# Fitting an antibody to an acidic carrier protein

The target is a carrier domain-containing protein from Candidatus Woesebacteria: MDETLNINKIKELLASQIGVEPEDIDEEDFFTEDLHMTPTDLTDFTNVLEKEGFNTAKVDFTEIETVGDLIEALFQHEELK

The starting binder is an antibody Fv: VH: EVQLVESGGGLIQPGGSLRLSCAASGFDFSDYRMSWVRQAPGKGLEWVSVIYKRGRTGYADSVKGRFTISRDNSKNTLYLQMSSLRAEDTAVYYCARNRFSRFVYWGQGTMVTVSS VL: DIQMTQSPFTLSASVGDRVTITCRASQSSSFGTNWYQQKPGKAPKLLIYASSNLASGVPSRFSGSESGTDFTLTISSLQPEDFATYYCQQRHKSTFTFGQGTKVEIK

Co-folded model of the target and the binder:
């Protein structure tokens, strides 16, 4: 998978989770300050990601602040590319 | 074509102040996190500061409290305000466009020399 | 704070050699390691991102890997244009750290 396809998929999943449109999500949005997500919301989203086939096992979520941070951490653990 | 052009370098005495500018073109400047990275003569690369799209900033410990990164999206310009300059701040200063954790595009650099 | 220790500091090699540069991080990172090439008088150029992904336009003789906190840049068959200084780099939250560099010189 290339980085662009993953970005679009992650934005779609996140938009669905929090009740917005994908185009309302920016890679530089902070989960807390810009998207108003709680720790529980982020945990729920990681479950969604795992069900969709993303590997979250090596992601240290204390290091994740923006949507782009999550995308980059997930991309690192892809088998293809 | 992505271009980043630094300016404002020069010779300054210890304790002095200097403002660097980076003019950006060929991309939507307001969409990207931007960084300053420096390299002392004959030495390695050292990250200095980052500014996010929405204005949050980060600084290397070596410059915290002395340097301020800022941006003016209406002018497609990144700034680094340097104060309380020391000899160890002598370096070529690069402007870089971040893609997440990586520095994808770099300017040519501007030289800052801090010397008595 | 992440500390990045590159080895070797200087490496002498001939065209055609397999070159390996190692970067050790003081702690793991969710973002992996990026690698840059820098030639004298030039700005750095991104080679590898997220430990193993080639940046656009980078020849396939370059590769990267990771094992725990050890990260490796490999040039499978050194070319004349590959004599340069190489830097690893990691990110931790809003901070970024480079290794001290490895200069690859003609033997």
């Amino acid at each position: 998978m290339d980085e662009t396809l993953n970005i679009n998929k992650i934005k779609e999943l996140l938009a669905s989770q929090i009740g917005v449109e994908p185009e309302d999500i920016d890679e530089e949005d902070f989960f807390t300050e810009d998207l108003h997500m709680t720790p529980t919301d982020l945990t729920d989203f990681t479950n969604v990601l795992e069900k969709e086939g993303f590997n979250t096992a090596k992601v240290d979520f204390t290091e994740i602040e923006t949507v782009g941070d999550l995308i980059e951490a997930l991309f690192q653990h892809e088998e293809l590319k | 074509e992505v271009q980043l052009v630094e300016s404002g370098g020069g010779l300054i005495q210890p304790g002095g102040s200097l403002r660097l500018s980076c003019a950006a073109s060929g991309f939507d400047f307001s969409d990207y996190r931007m960084s300053w990275v420096r390299q002392a003569p004959g030495k390695g690369l050292e990250w200095v500061s980052v500014i996010y799209k929405r204005g949050r900033t980060g600084y290397a410990d070596s410059v915290k409290g002395r340097f301020t990164i800022s941006r003016d999206n209406s002018k497609n310009t990144l700034y680094l305000q340097m104060s309380s300059l020391r000899a160890e701040d002598t370096a070529v200063y690069y402007c870089a466009r971040n893609r997440f954790s990586r520095f994808v595009y770099w300017g040519q650099g501007t030289m800052v020399t801090v010397s008595s | 704070d992440i500390q990045m220790t590159q080895s070797p500091f200087t490496l002498s090699a001939s065209v055609g050699d397999r070159v390996t540069i190692t970067c050790r991080a003081s702690q793991s990172s969710s973002f992996g390691t990026n690698w840059y090439q820098q030639k004298p008088g030039k700005a750095p150029k991104l080679l590898i991102y997220a430990s193993s992904n080639l940046a656009s336009g980078v020849p396939s003789r370059f590769s990267g890997s990771e094992s725990g906190t050890d990260f490796t840049l490999t040039i499978s068959s050194l070319q004349p244009e590959d004599f340069a200084t190489y830097y690893c780099q990691q990110r931790h939250k809003s901070t970024f750290t480079f290794g001290q560099g490895t200069k690859v010189e003609i033997k």

The site spans helices and loops rich in acidic residues, including a run from Asp26 to Asp29 and, further along, Glu63, Glu65, Asp69 and Glu72. Among them lie hydrophobic side chains such as Phe30, Ile71 and Phe75.

Antibody residues are marked HC (heavy chain) or LC (light chain) and numbered sequentially along each chain; unmarked residues belong to the target. All structures and outcomes here come from computational prediction, with no binding measured. Each design is built from, and compared with, the best design so far.

## CDR-H3 and the light-chain loops

What happens on swapping HC Arg99 to Glu? This CDR-H3 arginine forms salt bridges with target Glu3 and Glu27.

Result: Predicted binding is about the same, and the swap is not kept. The glutamate finds no lasting partner. Tolerance of a full charge reversal suggests that these bridges contribute little.

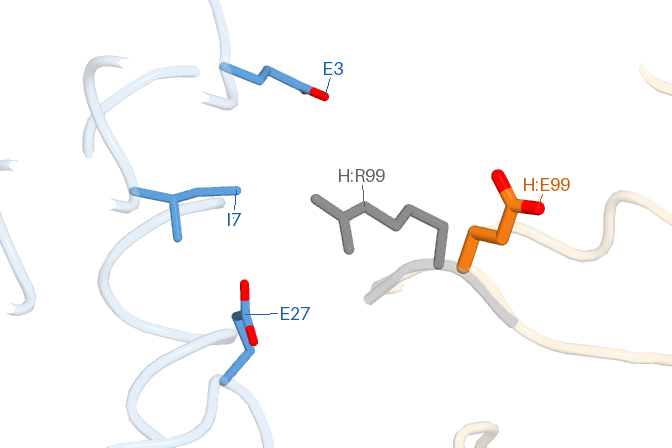
HC Arg99 to Glu near Glu3 and Glu27, with the old side chain gray, the new one orange and target residues blue. In every panel, a dashed line is a polar contact in that particular model; some don't hold up in repeat predictions, and the text doesn't count them.

What about HC Ser101 to Pro with LC Phe31 to Asn? The serine hydrogen-bonds to Glu72 through both backbone and side chain. The phenylalanine, in CDR-L1, rests against Glu63, Ile64, Asp69, Glu72 and Ala73.

Result: The design is predicted to bind more weakly. The antibody shifts, the proline only grazes Glu72, and the asparagine packs against Glu63 alone. Proline has no hydrogen-bond donor and asparagine lacks a broad ring, so either could be responsible.

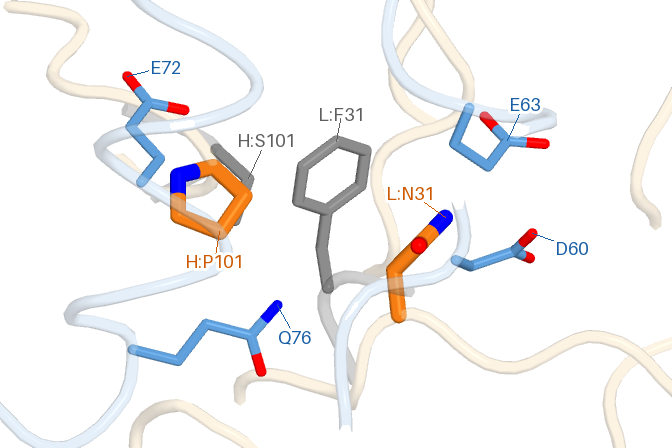
LC Phe31 to Asn and HC Ser101 to Pro near Glu63 and Glu72, with the old binder overlaid on the new pose.

Does LC Ala50 to Asn make a difference? This CDR-L2 alanine sits against Gln76.

Result: The prediction hardly moves, so alanine stays. The asparagine only brushes Glu72 and Gln76. LC Ser30 gains hydrogen bonds to Glu63 while LC Glu66 loses its bond to Gln76, perhaps an even trade.

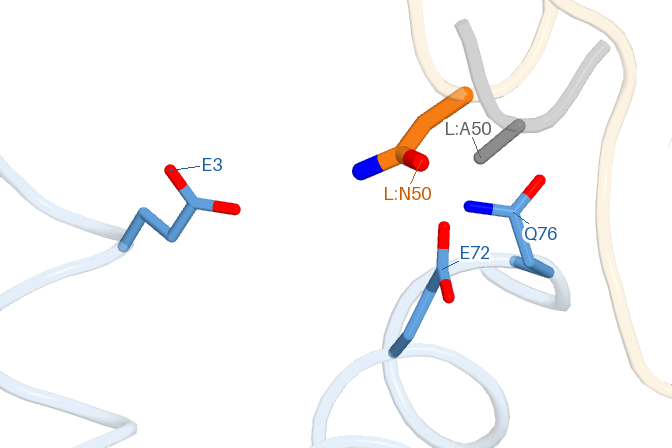
LC Ala50 to Asn beside Glu72 and Gln76.

How does HC Phe100 to Gln fare? The ring lies against Glu27, Gly68, Ile71 and Glu72.

Result: Modelled binding is essentially unchanged, and the swap is set aside. Glutamine still packs against Gly68 and Glu72, and its hydrogen bond to Glu27 may offset the lost contact with Ile71.

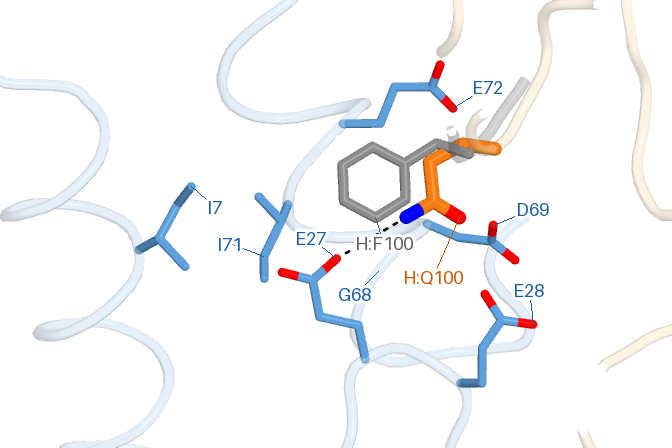
HC Phe100 to Gln among Glu27, Gly68, Ile71 and Glu72.

What comes of combining HC Arg99 to Glu, HC Ser101 to Thr, LC Ser30 to Asp and LC Gly32 to Gln? In order, the old residues pair with Glu3 and Glu27, hydrogen-bond to Glu72, bond to the Asp60 backbone, and skim Gln76.

Result: This design is predicted to bind much more weakly. It cannot be placed reliably on the target, so there are no contacts to interpret. Extra negative charge against an acidic surface is one possible cause.

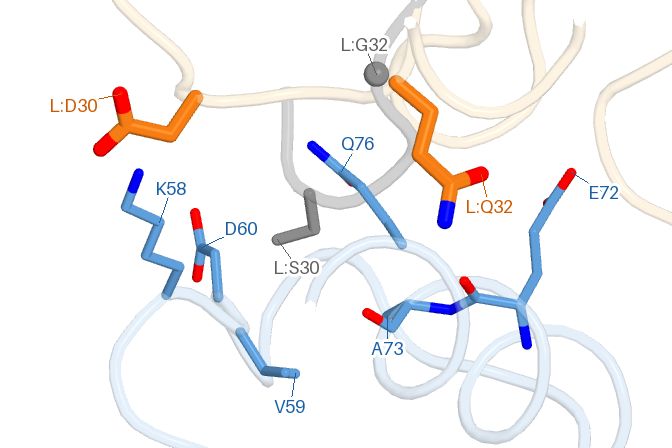
LC Ser30 to Asp and LC Gly32 to Gln near Asp60 and Gln76, with the variant overlaid on the earlier pose.

What does LC Tyr49 to Phe do? This framework tyrosine leans on Phe75.

Result: Predicted binding holds level, and the starting design remains the best so far. The new ring makes no consistent contact, suggesting that this touch on Phe75 is dispensable.

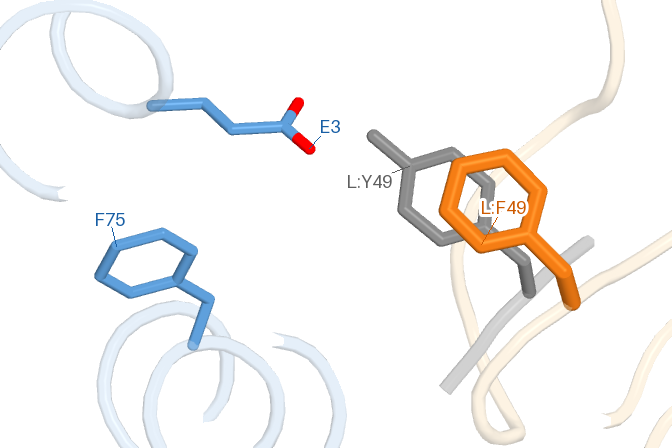
LC Tyr49 to Phe near Glu3 and Phe75.

## The heavy-chain loops and CDR-L3

What if the swap is HC Arg99 to Tyr? The arginine still pairs with Glu3 and Glu27.

Result: The design is predicted to bind more tightly and becomes the best so far. Tyrosine packs against Glu79, HC Lys53 takes up a salt bridge with Glu27, and HC Arg33 lets go of Glu28 and Thr66. Since glutamate here was neutral, the gain probably reflects the ring or the rearrangement around it, beyond simply removing arginine.

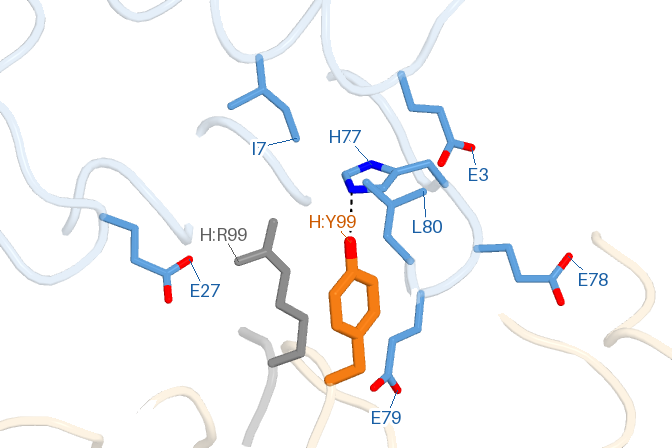
HC Arg99 to Tyr with Glu3, Glu27 and Glu79.

How do HC Arg54 to Lys, HC Gly58 to Tyr, HC Arg97 to Tyr and HC Phe100 to Tyr behave together? HC Arg54, in CDR-H2, touches Glu28 and pairs with Asp29 and Asp34. HC Phe100 now meets Gly68 and Glu72, while the other two have no stable contact.

Result: Predicted binding tightens, and all four carry forward. The lysine keeps the salt bridges, HC Tyr58 hydrogen-bonds to Glu65, HC Tyr100 bonds to Glu27, and HC Tyr97 stays unengaged. HC Arg33 also regains Glu28 and Thr66. Tyrosine plausibly suits this surface by offering carboxylates a hydroxyl, but no single swap can be credited.

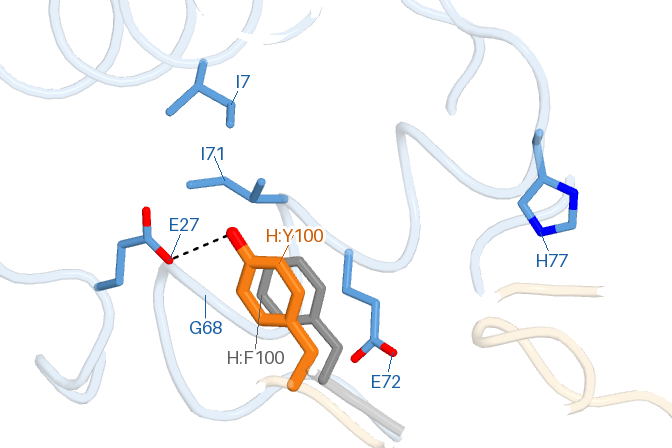
HC Phe100 to Tyr beside Glu27, Gly68 and Glu72.

What is the effect of LC His92 to Arg? This CDR-L3 histidine now makes only glancing contact with Glu63.

Result: Binding is predicted to be about the same, so histidine stays. The arginine forms a salt bridge with Glu63, and LC Arg91 gains one with Glu72. The cost of pulling charges out of water may cancel the benefit.

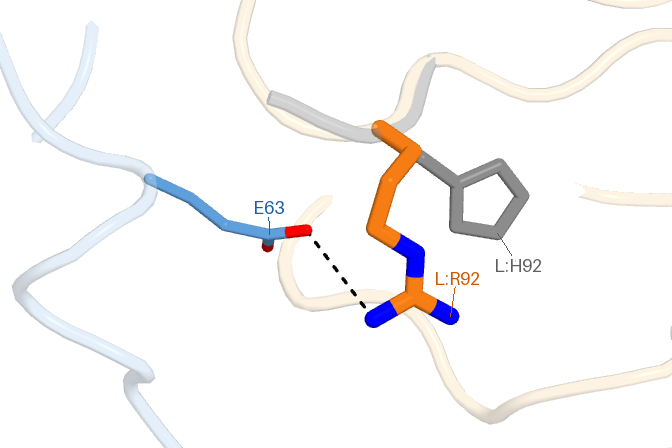
LC His92 to Arg next to Glu63.

And HC Tyr58 to Lys with LC His92 to Asn? The tyrosine hydrogen-bonds to Glu65, and the histidine grazes Glu63.

Result: The pair is predicted to bind more weakly and is dropped. The new lysine pairs with Glu65, and the asparagine scarcely reaches Glu63. Meanwhile HC Arg56 loses Glu65 and HC Lys54 loses Asp34, so the added charge may merely compete with its neighbours.

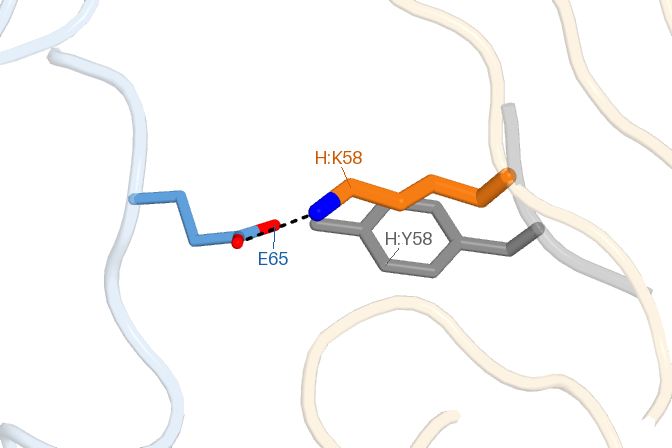
HC Tyr58 to Lys next to Glu65.

## CDR-H1, CDR-H2 and the loop around Glu28

What follows from HC Arg33 to His, LC Phe31 to Lys, LC Gly32 to Ser and LC Ser51 to Thr? The CDR-H1 arginine pairs with Glu28 and Asp69 and hydrogen-bonds to Thr66. The phenylalanine covers its patch around Ile64 and Ala73, and the other two brush Gln76.

Result: Predicted binding is far weaker, and nothing is kept. In a shifted pose, the histidine bonds to Glu27, the lysine's backbone to Gln76, and the new serine to Glu72 and Gln76; the threonine stays marginal. Lost aromatic packing is a plausible cause, though it is not isolated.

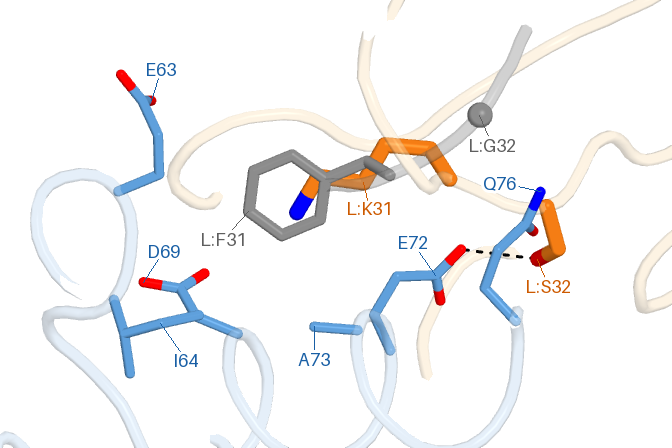
LC Phe31 to Lys and LC Gly32 to Ser near Ile64, Glu72, Ala73 and Gln76.

What about HC Arg33 to Ala alone? This removes the side chain that reaches Glu28, Thr66 and Asp69.

Result: The design is predicted to bind more tightly and takes over as the best so far. Alanine only skims Glu27, but the antibody repositions: HC Tyr52 moves from Phe30 and Thr66 to Glu27 and Glu28, and HC Lys53 settles against Asp26. The long arginine may have held the antibody in a less favorable pose.

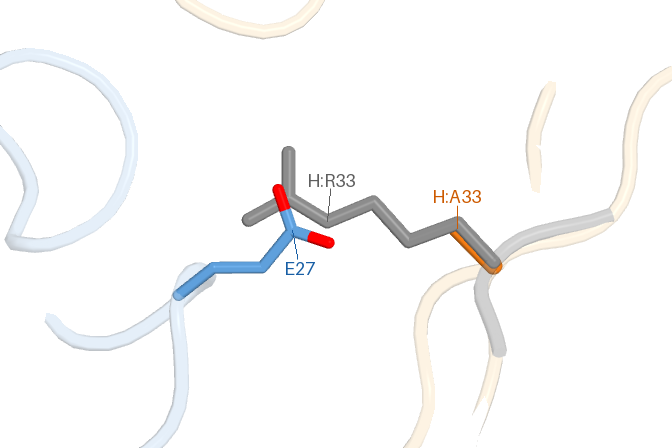
HC Arg33 to Ala near Glu27, with the old binder overlaid on the new pose.

How does this pose take HC Lys54 to Thr, HC Tyr100 to Phe, LC Phe31 to Leu and LC Ser51 to Glu? The lysine now pairs with Asp26 and Asp29, and the tyrosine lies against Ile7, Glu27, Gly68, Ile71 and Phe75. LC Phe31 holds its usual patch, and the serine grazes Gln76.

Result: The combination is predicted to bind much more weakly and is discarded. Threonine bonds to Glu28 without the salt bridges, HC Phe100 trades Phe75 for Glu72, and the glutamate bonds to Gln76. Leucine leaves the patch, making just a backbone bond to Gln76. The missing bridges and packing could both contribute.

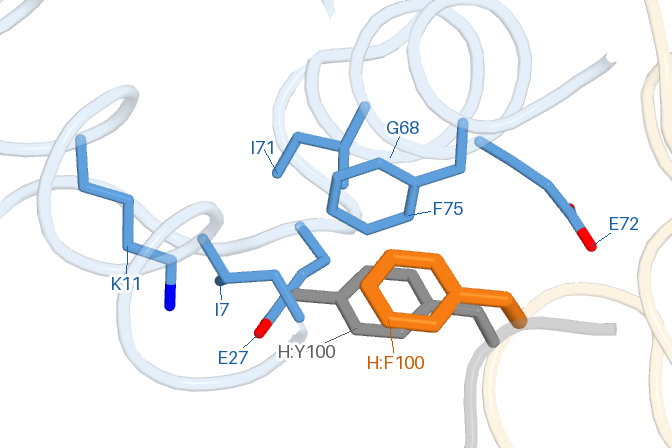
HC Tyr100 to Phe among Ile7, Glu27, Ile71, Glu72 and Phe75.

What does HC Lys54 to Thr do by itself? Besides pairing with Asp26 and Asp29, the lysine contacts Glu28.

Result: Predicted binding weakens, less severely than with the combination, and lysine stays. Threonine again hydrogen-bonds to Glu28, which apparently cannot replace a positive charge beside this acidic loop.

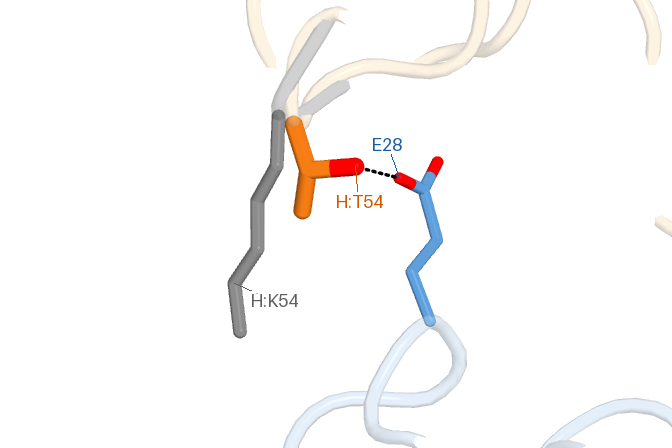
HC Lys54 to Thr beside Glu28, with the old binder overlaid on the new pose.

## The contacts around Glu3 and Glu63

What happens with HC Arg102 to Trp and LC Ser30 to Glu? The CDR-H3 arginine pairs with Glu3, while the serine hydrogen-bonds to Glu63 and the Asp60 backbone.

Result: This design is predicted to bind more weakly and is not kept. Tryptophan reaches Phe75 but gives up the salt bridge. Glutamate keeps the backbone bond while bringing its charge close to Asp60. Lost attraction, added repulsion or both may explain it.

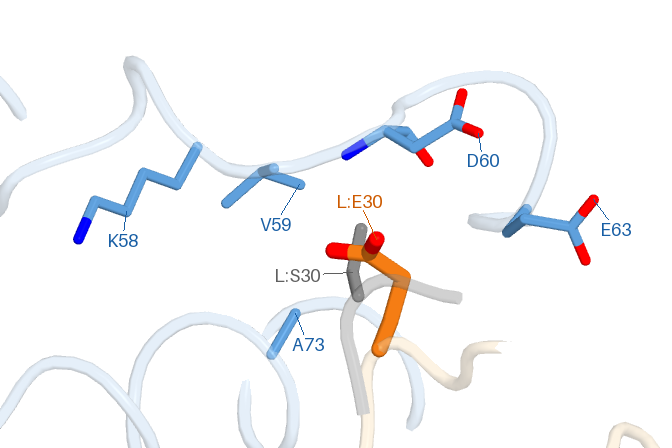
LC Ser30 to Glu near Val59, Asp60 and Glu63.

How does LC Ser28 to Gly fare alongside LC His92 to Arg? The CDR-L1 serine lightly touches Glu63, and the histidine now has no regular partner.

Result: The pair is predicted to bind more tightly, and both swaps are kept. Arginine forms a salt bridge with Glu63, which glycine only brushes. That bridge brought no gain earlier, so contacts alone do not explain this; the changed pose or glycine's flexibility may matter.

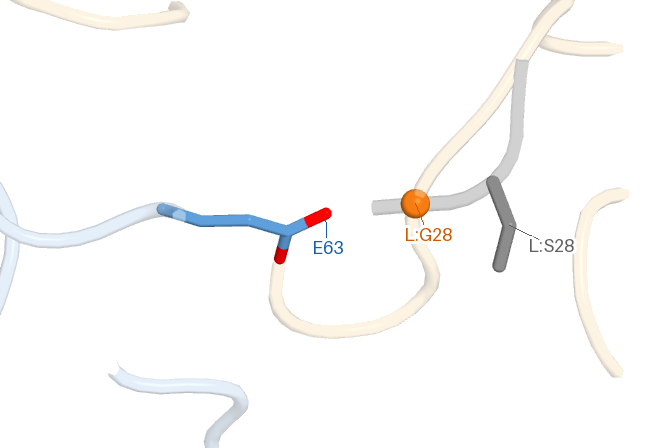
LC Ser28 to Gly near Glu63.

What does HC Arg102 to Lys change? The arginine's partner is still Glu3.

Result: Modelled binding is weaker, so arginine stays. Lysine preserves the bridge, but HC Tyr100 loses Phe75 and LC Ser30 loses a hydrogen bond to Glu63, while other contacts appear. Arginine's shape and reach may count as well as its charge.

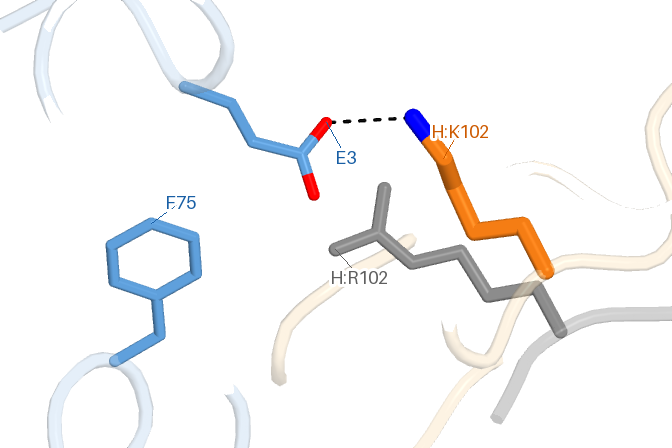
HC Arg102 to Lys with Glu3 and Phe75.

## The whole interface

The best design overall is: VH: EVQLVESGGGLIQPGGSLRLSCAASGFDFSDYAMSWVRQAPGKGLEWVSVIYKKGRTYYADSVKGRFTISRDNSKNTLYLQMSSLRAEDTAVYYCAYNYYSRFVYWGQGTMVTVSS VL: DIQMTQSPFTLSASVGDRVTITCRASQGSSFGTNWYQQKPGKAPKLLIYASSNLASGVPSRFSGSESGTDFTLTISSLQPEDFATYYCQQRRKSTFTFGQGTKVEIK

It carries HC Ala33, HC Lys54, HC Tyr58, HC Tyr97, HC Tyr99, HC Tyr100, LC Gly28 and LC Arg92. It is predicted to bind much more tightly than the start, with a confidently modelled interface.

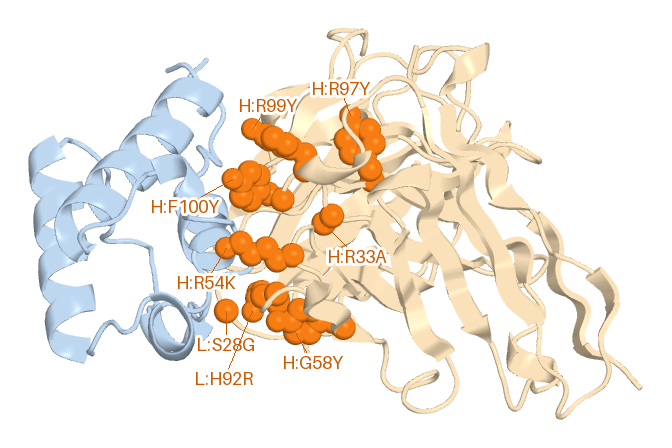
The final complex, with the target pale blue, the binder pale orange and side chains that differ from the start as orange spheres.

The predictions favor positive side chains at particular acidic spots: HC Lys53 and HC Lys54 along Asp26 to Asp29, HC Arg56 at Asp34, and HC Arg102 at Glu3. In CDR-L3, LC Arg91, LC Arg92 and LC Lys93 together meet Glu27, Asp69, Glu63 and Glu65. Charge is not favored everywhere, since HC position 33 does better with a small alanine and HC position 99 with tyrosine.

Aromatic rings supply much of the modelled packing: HC Tyr52 on Glu27 and Glu28, HC Tyr99 on Ile7, HC Tyr100 among Ile7, Ile71 and Phe75, and LC Phe31 over Ile64 and Ala73. Small hydrogen-bond donors, HC Ser101 and LC Ser30, hold Glu72 and the Asp60 region. Every design replacing either serine or LC Phe31 is predicted to bind more weakly, though always alongside other swaps.

The predictions therefore favor keeping those residues, preserving the charge at HC position 54 and the arginine at HC position 102, and avoiding an acidic side chain beside Asp60.